The target is the RBD domain of human Regulator of G-protein signaling 12.

Target sequence: KHCCIHLPDGTSCVVAVKAGFSIKDILSGLCERHGINGAAADLFLVGGDKPLVLHQDSSILESRDLRLEKR

Starting antibody Fv, with heavy (H:) and light (L:) chains each numbered sequentially: VH: EVQLVQSGAEVKKPGASVKVSCKASGYTFTDYWMHWVRQAPGQGLEWIGGILSKRGTTKYRRKFQGRVTMTADTSTSTVYMELSSLRSEDTAVYYCTRSGYGESLFAFHYWGQGTLVTVSS VL: DVQVTQSPSSLSASVGDRVTITCRSSQSEDRFFIITLASWYLHKPGKAPQLLIYGNSKRASGVPDRFSGSGSGTDFTLTISSLQPEDFATYYCLQSYDGPSTFGQGTKVEIK

Folding the sequences together gives this model.
């Protein structure tokens, strides 16, 4: 199970999603991997304008397209 | 309906540069990565890099970093790949190829016809 | 850079045979939740490559259902359940991880 995340520089990656890991866990991992300040970043659905709720379980992201944005 | 049409064959000497074009039609040019893949005689396929014209973002395989430049002209929906300091081992057919989206972001759904570049002394 | 190896490098088969080709990368990286996706291509001389399978196991549009893909992590498999005359070609896997993409060396499927 996975989702696609588009980064601020236009590159993209595919991440695993699974029960028991939060959306915050994914955001934190990506920010660490890519040198982004996680405290100043949010995840959005592609086409959406509201930040995802970080404490939600990552499994709700299955097969979705996301974008990571710096605040 | 998606079409990728590449420029014609090139013959170059070692040390020269070559610039291959790929004109796209049938889709929103700025929404998709365009990649370049080559095949030298008797060899397999080799990914060179890609460009997303919407942001001007490029990504190159390490071995080509410093020798390859990919650019795009959104007014003509055309991507260019320039390879400099050519060597005989750069002789290959060069393909442009468009990615998909989402789960197929790293899959190459549409291909140009290929451009033969020959580097000979 | 990650190396990607296909097995076998070549094989001889008859029409109707079941063919299995494997694709393995030299290293697995699943730190940060990032995963590898594989895609499979058919290539005949004088023609552009053709996408068969993407996202590890999804068939591209128009690809016959005798082609199937499986696998995860570093090990991926393409299966042709009943080889047809038009399937004699060279097959390539592509593994992509966090941007860079690497093709396997190819598997040539020849008529026995």
């Amino acid at each position: 199970k996975h989702c696609c995340i588009h980064l601020p520089d236009g590159t993209s990656c595919v991440v695993a999603v699974k029960a028991g890991f939060s959306i915050k866990d994914i955001l934190s991992g990506l920010c660490e991997r890519h040198g982004i300040n996680g405290a100043a970043a949010d995840l959005f659905l592609v086409g959406g304008d509201k930040p995802l709720v970080l404490h939600q379980d990552s499994s709700i992201l299955e097969s979705r397209d996301l974008r990571l944005e710096k605040r | 309906e998606v079409q990728l049409v590449q420029s014609g064959a090139e013959v170059k000497k070692p040390g020269a540069s070559v610039k291959v074009s790929c004109k796209a039609s049938g889709y929103t040019f700025t929404d998709y990565w365009m990649h370049w893949v080559r095949q030298a005689p008797g060899q397999g396929l080799e990914w060179i890099g890609g460009i997303l014209s919407k942001r001007g973002t490029t990504k190159y395989r390490r071995k080509f970093q410093g020798r390859v430049t990919m650019t795009a002209d959104t007014s003509t929906s055309t991507v260019y790949m320039e390879l400099s300091s050519l060597r005989s081992e750069d002789t290959a057919v060069y393909y442009c190829t468009r990615s998909g989206y989402g789960e197929s972001l790293f899959a190459f759904h549409y291909w140009g016809q290929g451009t033969l570049v020959t580097v000979s002394s | 850079d990650v190396q990607v190896t296909q097995s076998p490098s070549s094989l001889s088969a008859s029409v109707g045979d079941r063919v299995t080709i494997t694709c393995r990368s030299s290293q697995s990286e699943d730190r940060f939740f990032i995963i590898t996706l594989a895609s499979w291509y058919l290539h005949k001389p004088g023609k552009a490559p053709q996408l068969l399978i993407y996202g590890n196991s999804k068939r591209a549009s128009g690809v016959p259902d005798r082609f199937s893909g499986s696998g995860s992590g570093t090990d991926f498999t393409l299966t042709i359940s009943s080889l047809q005359p038009e399937d004699f070609a060279t097959y390539y896997c592509l593994q992509s991880y966090d941007g860079p993409s690497t093709f396997g060396q190819g598997t040539k499927v020849e008529i026995k």

All structures and binding effects here are computed by a model, not measured.

Carrying H:Y101G in CDR-H3, the binder in the first trial is predicted to bind about as strongly as the starting design, our initial baseline. H:Tyr101 rests against target Asp65, whereas glycine makes no lasting contact. Nearby, H:Leu105 shifts from target Ser12 to Cys4 and His6. The ring seems dispensable, but a tie leaves the baseline unchanged.

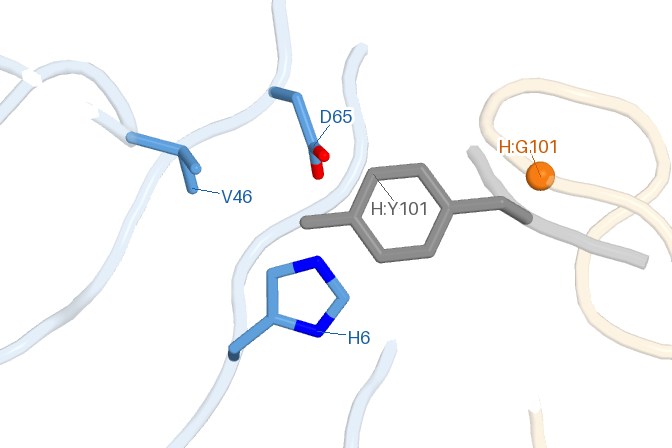
H:Y101G is shown with the old side chain in gray, the new in orange, and target His6, Val46 and Asp65 in blue. The close-ups each come from a single predicted structure, whose polar contacts are dashed; a bond that most other predictions lack is treated as absent in the text.

After H:L105R, also in CDR-H3, the binder is expected to gain affinity over the baseline. Arginine lies against target Ser12 just as leucine does, so its own contacts do not explain the gain. Elsewhere, H:Phe106 now reaches Ser12, and L:Asp98 settles against target Arg33 and His34. The substitution is carried forward.

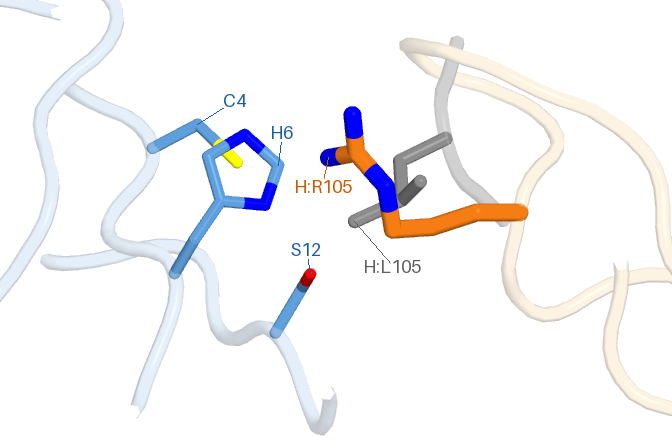
H:L105R is shown with target Cys4, His6 and Ser12.

For L:I35L in CDR-L1, the prediction is improved affinity over the baseline. Both isomers touch target His2, Val14, Val15 and Ala16 and form a backbone hydrogen bond with Val14. What changes is that H:Phe106 also meets Val14, so moving the side-chain branch may let the loops fit this strand more closely. L:Leu35 joins the baseline.

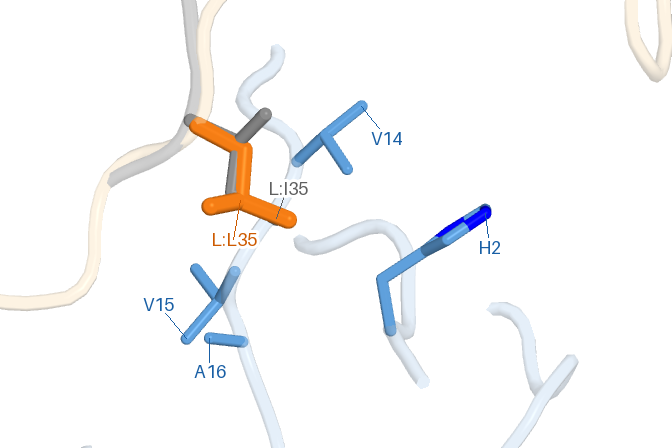
L:I35L is shown with target His2, Val14, Val15 and Ala16.

Per the model, L:I34Q sharply lowers affinity relative to the baseline. In CDR-L1, L:Ile34 sits between target Cys13 on a strand and Arg33 on a helix. With glutamine, the binder cannot be placed reliably, so there are no new contacts to interpret. A polar amide plausibly suits this spot poorly, and isoleucine stays.

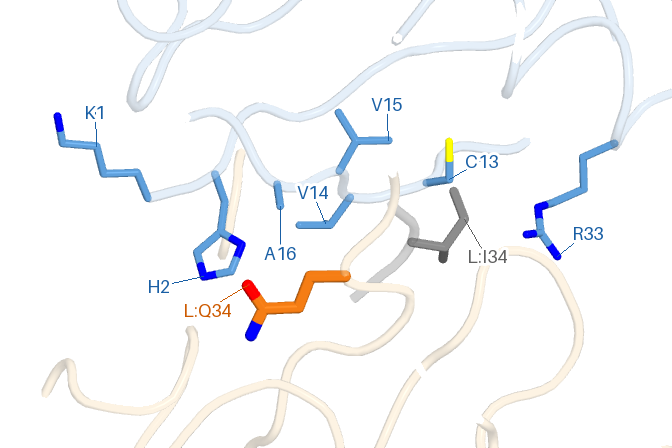
L:I34Q is shown with target residues including Cys13, Val14 and Arg33.

The H:R105W mutant looks like a large step backward in predicted affinity. In the current baseline, H:Arg105 lies along target Cys4 and His6 and forms a salt bridge with Asp65. Tryptophan instead leans on target Thr11 and Ser12. A bulky, neutral ring cannot replace the charge pair, which may account for part of the loss. Arginine is kept.

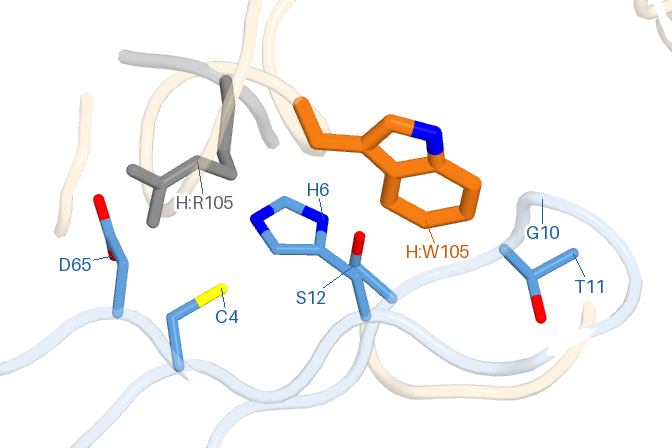
H:R105W is shown with target Cys4, His6, Thr11, Ser12 and Asp65.

Carrying L:F32Y, L:L35V and L:D98Q, the binder forms a modelled interaction that is probably weaker than the baseline's. In CDR-L1, L:Tyr32 extends from target Gly29 to Glu32 and Arg33, while the shorter L:Val35 loses target Val15. In CDR-L3, L:Gln98 hydrogen-bonds to target Arg33 and His34 but lacks aspartate's salt bridge to Arg33. Either loss could matter, and this trial cannot separate them. None of the substitutions is kept.

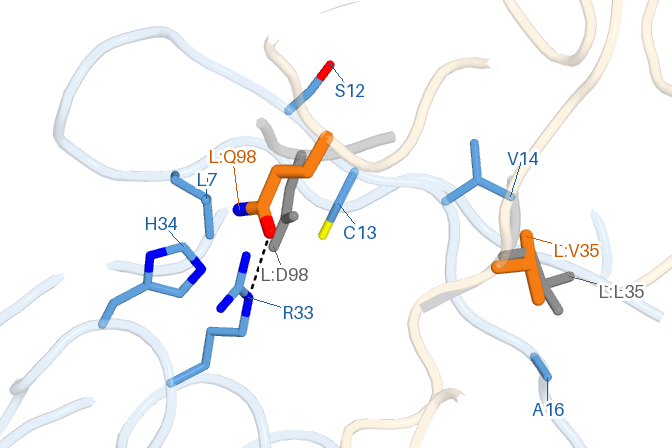
L:D98Q and L:L35V are shown with target Cys13, Val14, Ala16, Arg33 and His34.

After H:K59A in CDR-H2, the binder shows a large predicted loss in affinity relative to the baseline. H:Lys59 both touches and hydrogen-bonds to target Thr11. The alanine variant yields no dependable bound structure, which suggests that a long side chain with a polar tip helps locate the heavy chain here. Lysine remains.

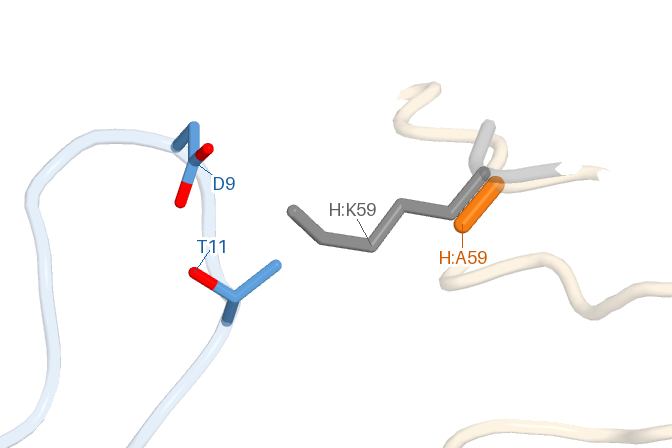
H:K59A is shown with target Asp9 and Thr11.

The computed verdict on H:W33A in CDR-H1 is greatly diminished affinity versus the baseline. H:Trp33 covers target Gly10 and hydrogen-bonds to its backbone. Glycine leaves the main chain exposed, a natural place for a flat ring bearing a hydrogen-bond donor. Alanine offers neither feature, the model finds no convincing placement, and the substitution is dropped.

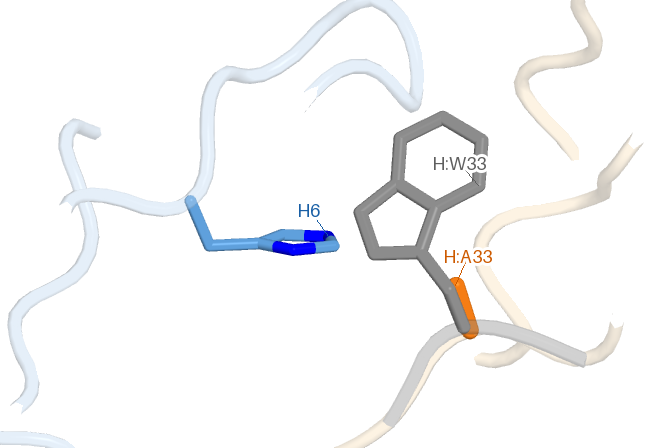
H:W33A is shown with target His6, with the old binder laid onto the new pose.

According to the model, L:L37W in CDR-L1 lowers affinity from the baseline. L:Leu37 touches target Val14, and tryptophan keeps that contact while adding target His2. The contacts alone do not explain the decline, though the larger ring may fit awkwardly. Touching more of the target need not help, and leucine is retained.

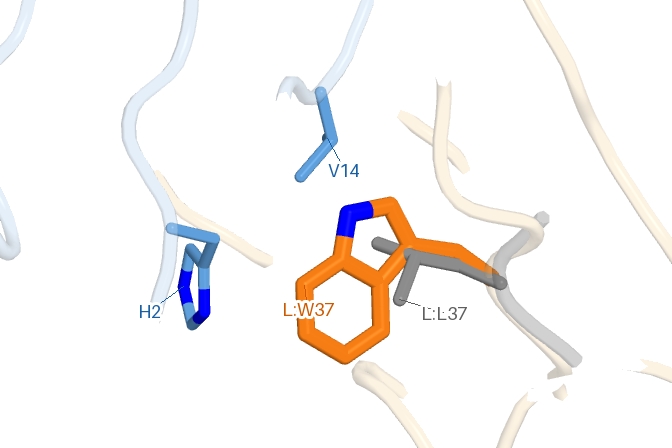
L:L37W is shown with target His2 and Val14.

The H:W33S mutant looks like a major setback in predicted affinity against the baseline. Serine makes no persistent target contact, giving up both tryptophan's cover of Gly10 and its backbone hydrogen bond. H:Arg55 moves onto target Gly10 and H:Leu52 onto Thr11, evidently without compensating. Together with the alanine result, this suggests that small side chains, polar or not, cannot stand in for the indole. Tryptophan stays.

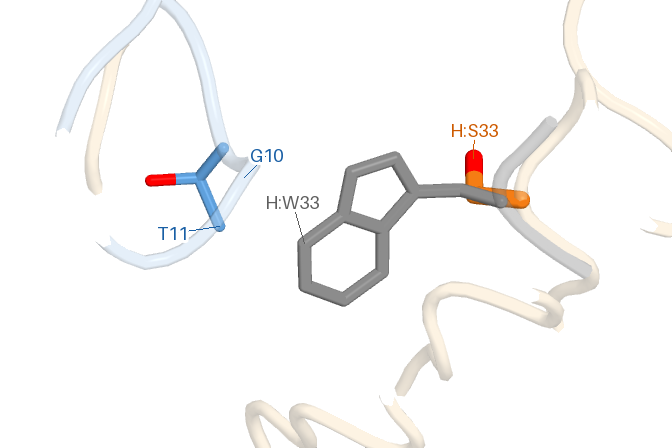
H:W33S is shown with target Gly10 and Thr11.

Carrying L:R31K, L:F32Y and L:L35I, all in CDR-L1, the binder is predicted to bind more weakly than the baseline. L:Arg31 sits close to the like-charged target Arg33, whereas lysine pairs with target Glu32. L:Tyr32 spreads further along the same helix. However, L:Ile35 and L:Phe33 lose target Val15, and L:Asp98 fits less closely against target His34. An attractive new salt bridge does not guarantee a net gain, and the set is discarded.

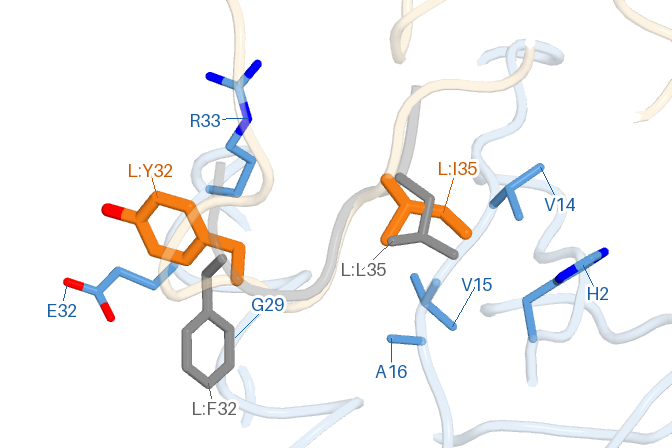
L:L35I and L:F32Y are shown with target Val14, Val15, Gly29, Glu32 and Arg33.

After L:R31W, the modelled binder probably loses affinity relative to the baseline. Tryptophan removes the like-charge encounter with target Arg33 and lies across Gly29, Glu32 and Arg33. Meanwhile, H:Arg105, H:Phe106 and L:Phe33 lose touch with target Cys4, Val14 and Val15, respectively. Extra coverage of the helix may come at the expense of the strands. The baseline stands.

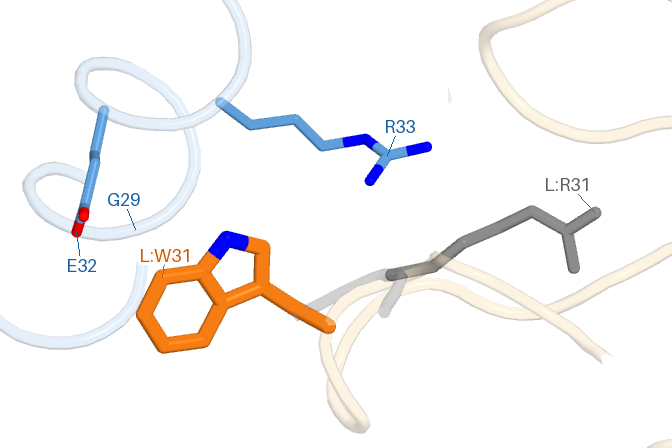
L:R31W is shown with target Gly29, Glu32 and Arg33.

With L:F32L, predicted affinity is retained at about the baseline level. L:Phe32 touches target Gly29 on the helix, while leucine has no stable partner. That contact appears to contribute little in this setting, but without a gain, phenylalanine stays.

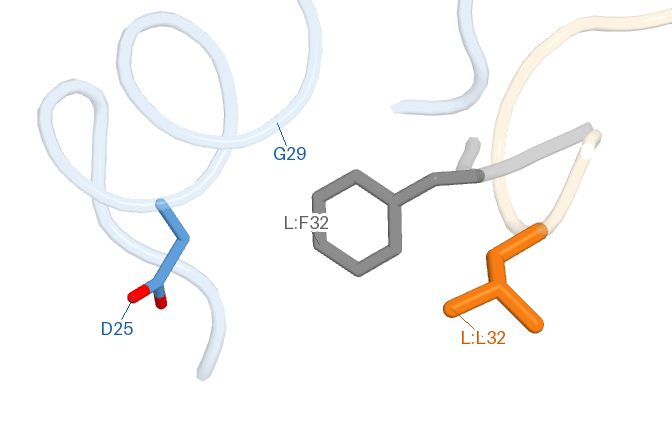
L:F32L is shown with target Asp25 and Gly29.

Per the model, combining L:E29I, L:L35I and L:K58R leaves affinity close to the baseline. Light-chain positions 29 in CDR-L1 and 58 in CDR-L2 have no consistent target contact before or after. L:Ile35 preserves leucine's contacts, this time including target Val15. Leucine's earlier advantage may therefore depend on context or be offset by the other substitutions. The set is not adopted.

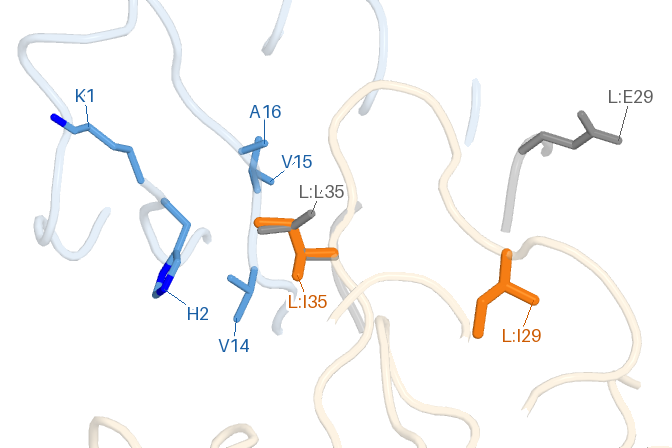
L:L35I and L:E29I are shown with target Lys1, His2, Val14, Val15 and Ala16.

The mutant combining H:R105Y, H:F106L and L:I34W looks like a steep fall from the baseline in computed affinity. It replaces the arginine paired with target Asp65, the phenylalanine spanning target Ser12, Cys13 and Val14, and the isoleucine between target Cys13 and Arg33. No trustworthy complex emerges, so no single substitution can be blamed, and all are dropped.

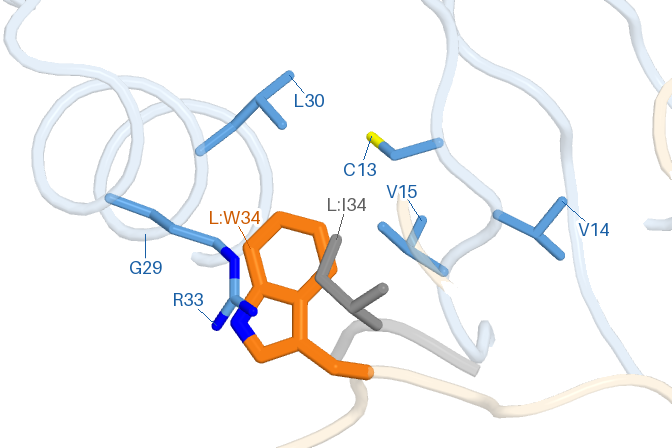
L:I34W is shown with target Cys13, Val15, Leu30 and Arg33.

Carrying H:R105M, the binder forms a weaker predicted interaction than the baseline. Methionine keeps arginine's contacts with target Cys4 and His6 and adds Ser12, but cannot form the salt bridge to Asp65. L:Asp98 also loses its hold on target His34. Because the local packing survives, this trial suggests that arginine's charged tip matters beyond its length. Arginine remains.

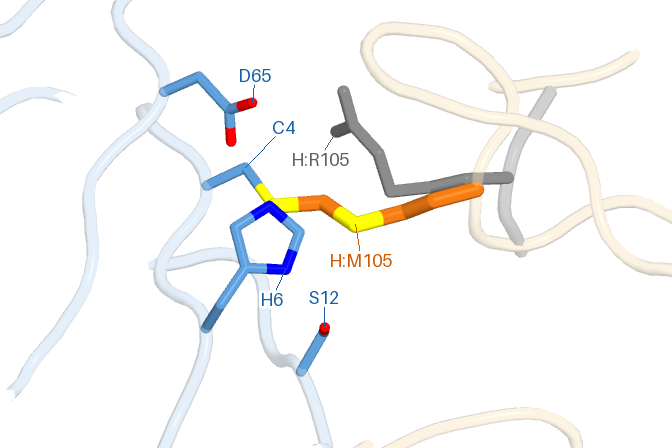
H:R105M is shown with target Cys4, His6, Ser12 and Asp65.

After H:R55Y, L:F33G and L:P100L, the binder is expected to show a large gain in affinity over the baseline. In CDR-H2, H:Tyr55 gives up arginine's hydrogen bond to the backbone of target Pro8 and lies over Asp9 and Gly10. In CDR-L1, L:Gly33 sheds phenylalanine's contacts with target Val15, Phe21, Asp25 and Ile26 but keeps the backbone hydrogen bond to Ala16. Position L:100 in CDR-L3 has no regular target partner in either form. Tyrosine may suit the exposed target loop, or glycine may relax CDR-L1, but neither idea is tested alone. All three enter the baseline.

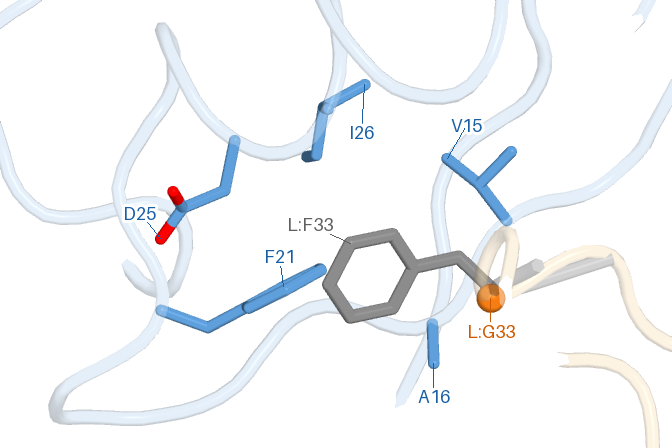
L:F33G is shown with target Val15, Ala16, Phe21, Asp25 and Ile26.

For H:L52N, H:R105N and L:R31H together, predicted affinity is slightly diminished versus the baseline. In CDR-H2, H:Asn52 only grazes target Gly10, where leucine sits against it. H:Asn105 exchanges target Cys4, His6 and the Asp65 salt bridge for a hydrogen bond to Ser12. L:His31 loses the salt bridge that L:Arg31 makes with target Glu32 in this baseline. H:Tyr101 picks up target His6 and Asp65, which may soften the loss. The set is not kept.

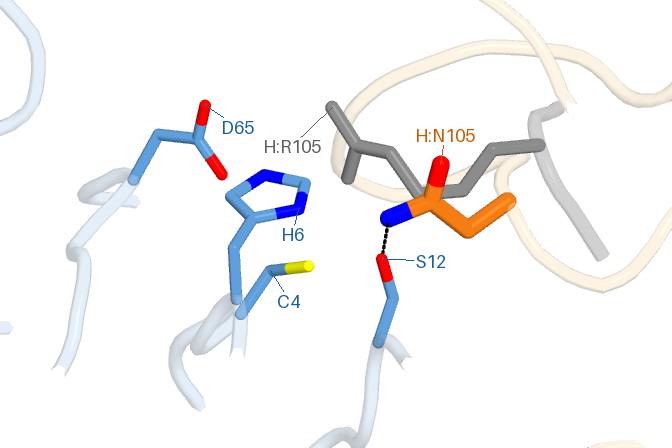
H:R105N is shown with target Cys4, His6, Ser12 and Asp65.

The best design overall carries H:R55Y, H:L105R, L:F33G, L:I35L and L:P100L. Its interface is modelled with confidence, and its predicted binding is far better than that of the starting design.

Final sequence: VH: EVQLVQSGAEVKKPGASVKVSCKASGYTFTDYWMHWVRQAPGQGLEWIGGILSKYGTTKYRRKFQGRVTMTADTSTSTVYMELSSLRSEDTAVYYCTRSGYGESRFAFHYWGQGTLVTVSS VL: DVQVTQSPSSLSASVGDRVTITCRSSQSEDRFGILTLASWYLHKPGKAPQLLIYGNSKRASGVPDRFSGSGSGTDFTLTISSLQPEDFATYYCLQSYDGLSTFGQGTKVEIK

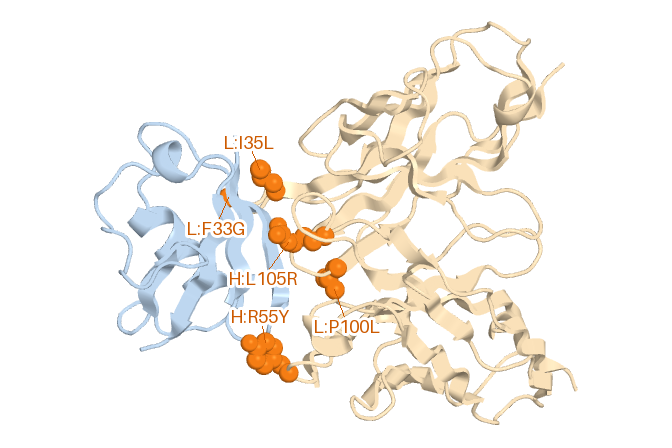
The whole final complex is shown with the target in pale blue, the binder in pale orange, and side chains that differ from the start as orange spheres.

The predictions favor a binder that follows the target from Asp9 to Ala16. At one end, they call for tryptophan at H:33 over target Gly10 and lysine at H:59 reaching Thr11. Further along, H:Phe106 covers the strand, and L:33 and L:35 make backbone hydrogen bonds to target Ala16 and Val14. Medium-sized aliphatic side chains suit this region: isoleucine at L:34, leucine at L:37 and, less strictly, leucine at L:35.

Around that strand, the favored design pairs opposite charges. The evidence is clearest for H:Arg105 with target Asp65, and less direct for L:Asp98 with target Arg33 and L:Arg31 with target Glu32. H:Tyr55, L:Gly33 and L:Leu100 are supported only as a group.

The predictions argue against small side chains at H:33 or H:59, a polar amide at L:34, and neutral replacements at H:105. They also disfavor tryptophan at L:37 and probably at L:31, even though it touches more of the target.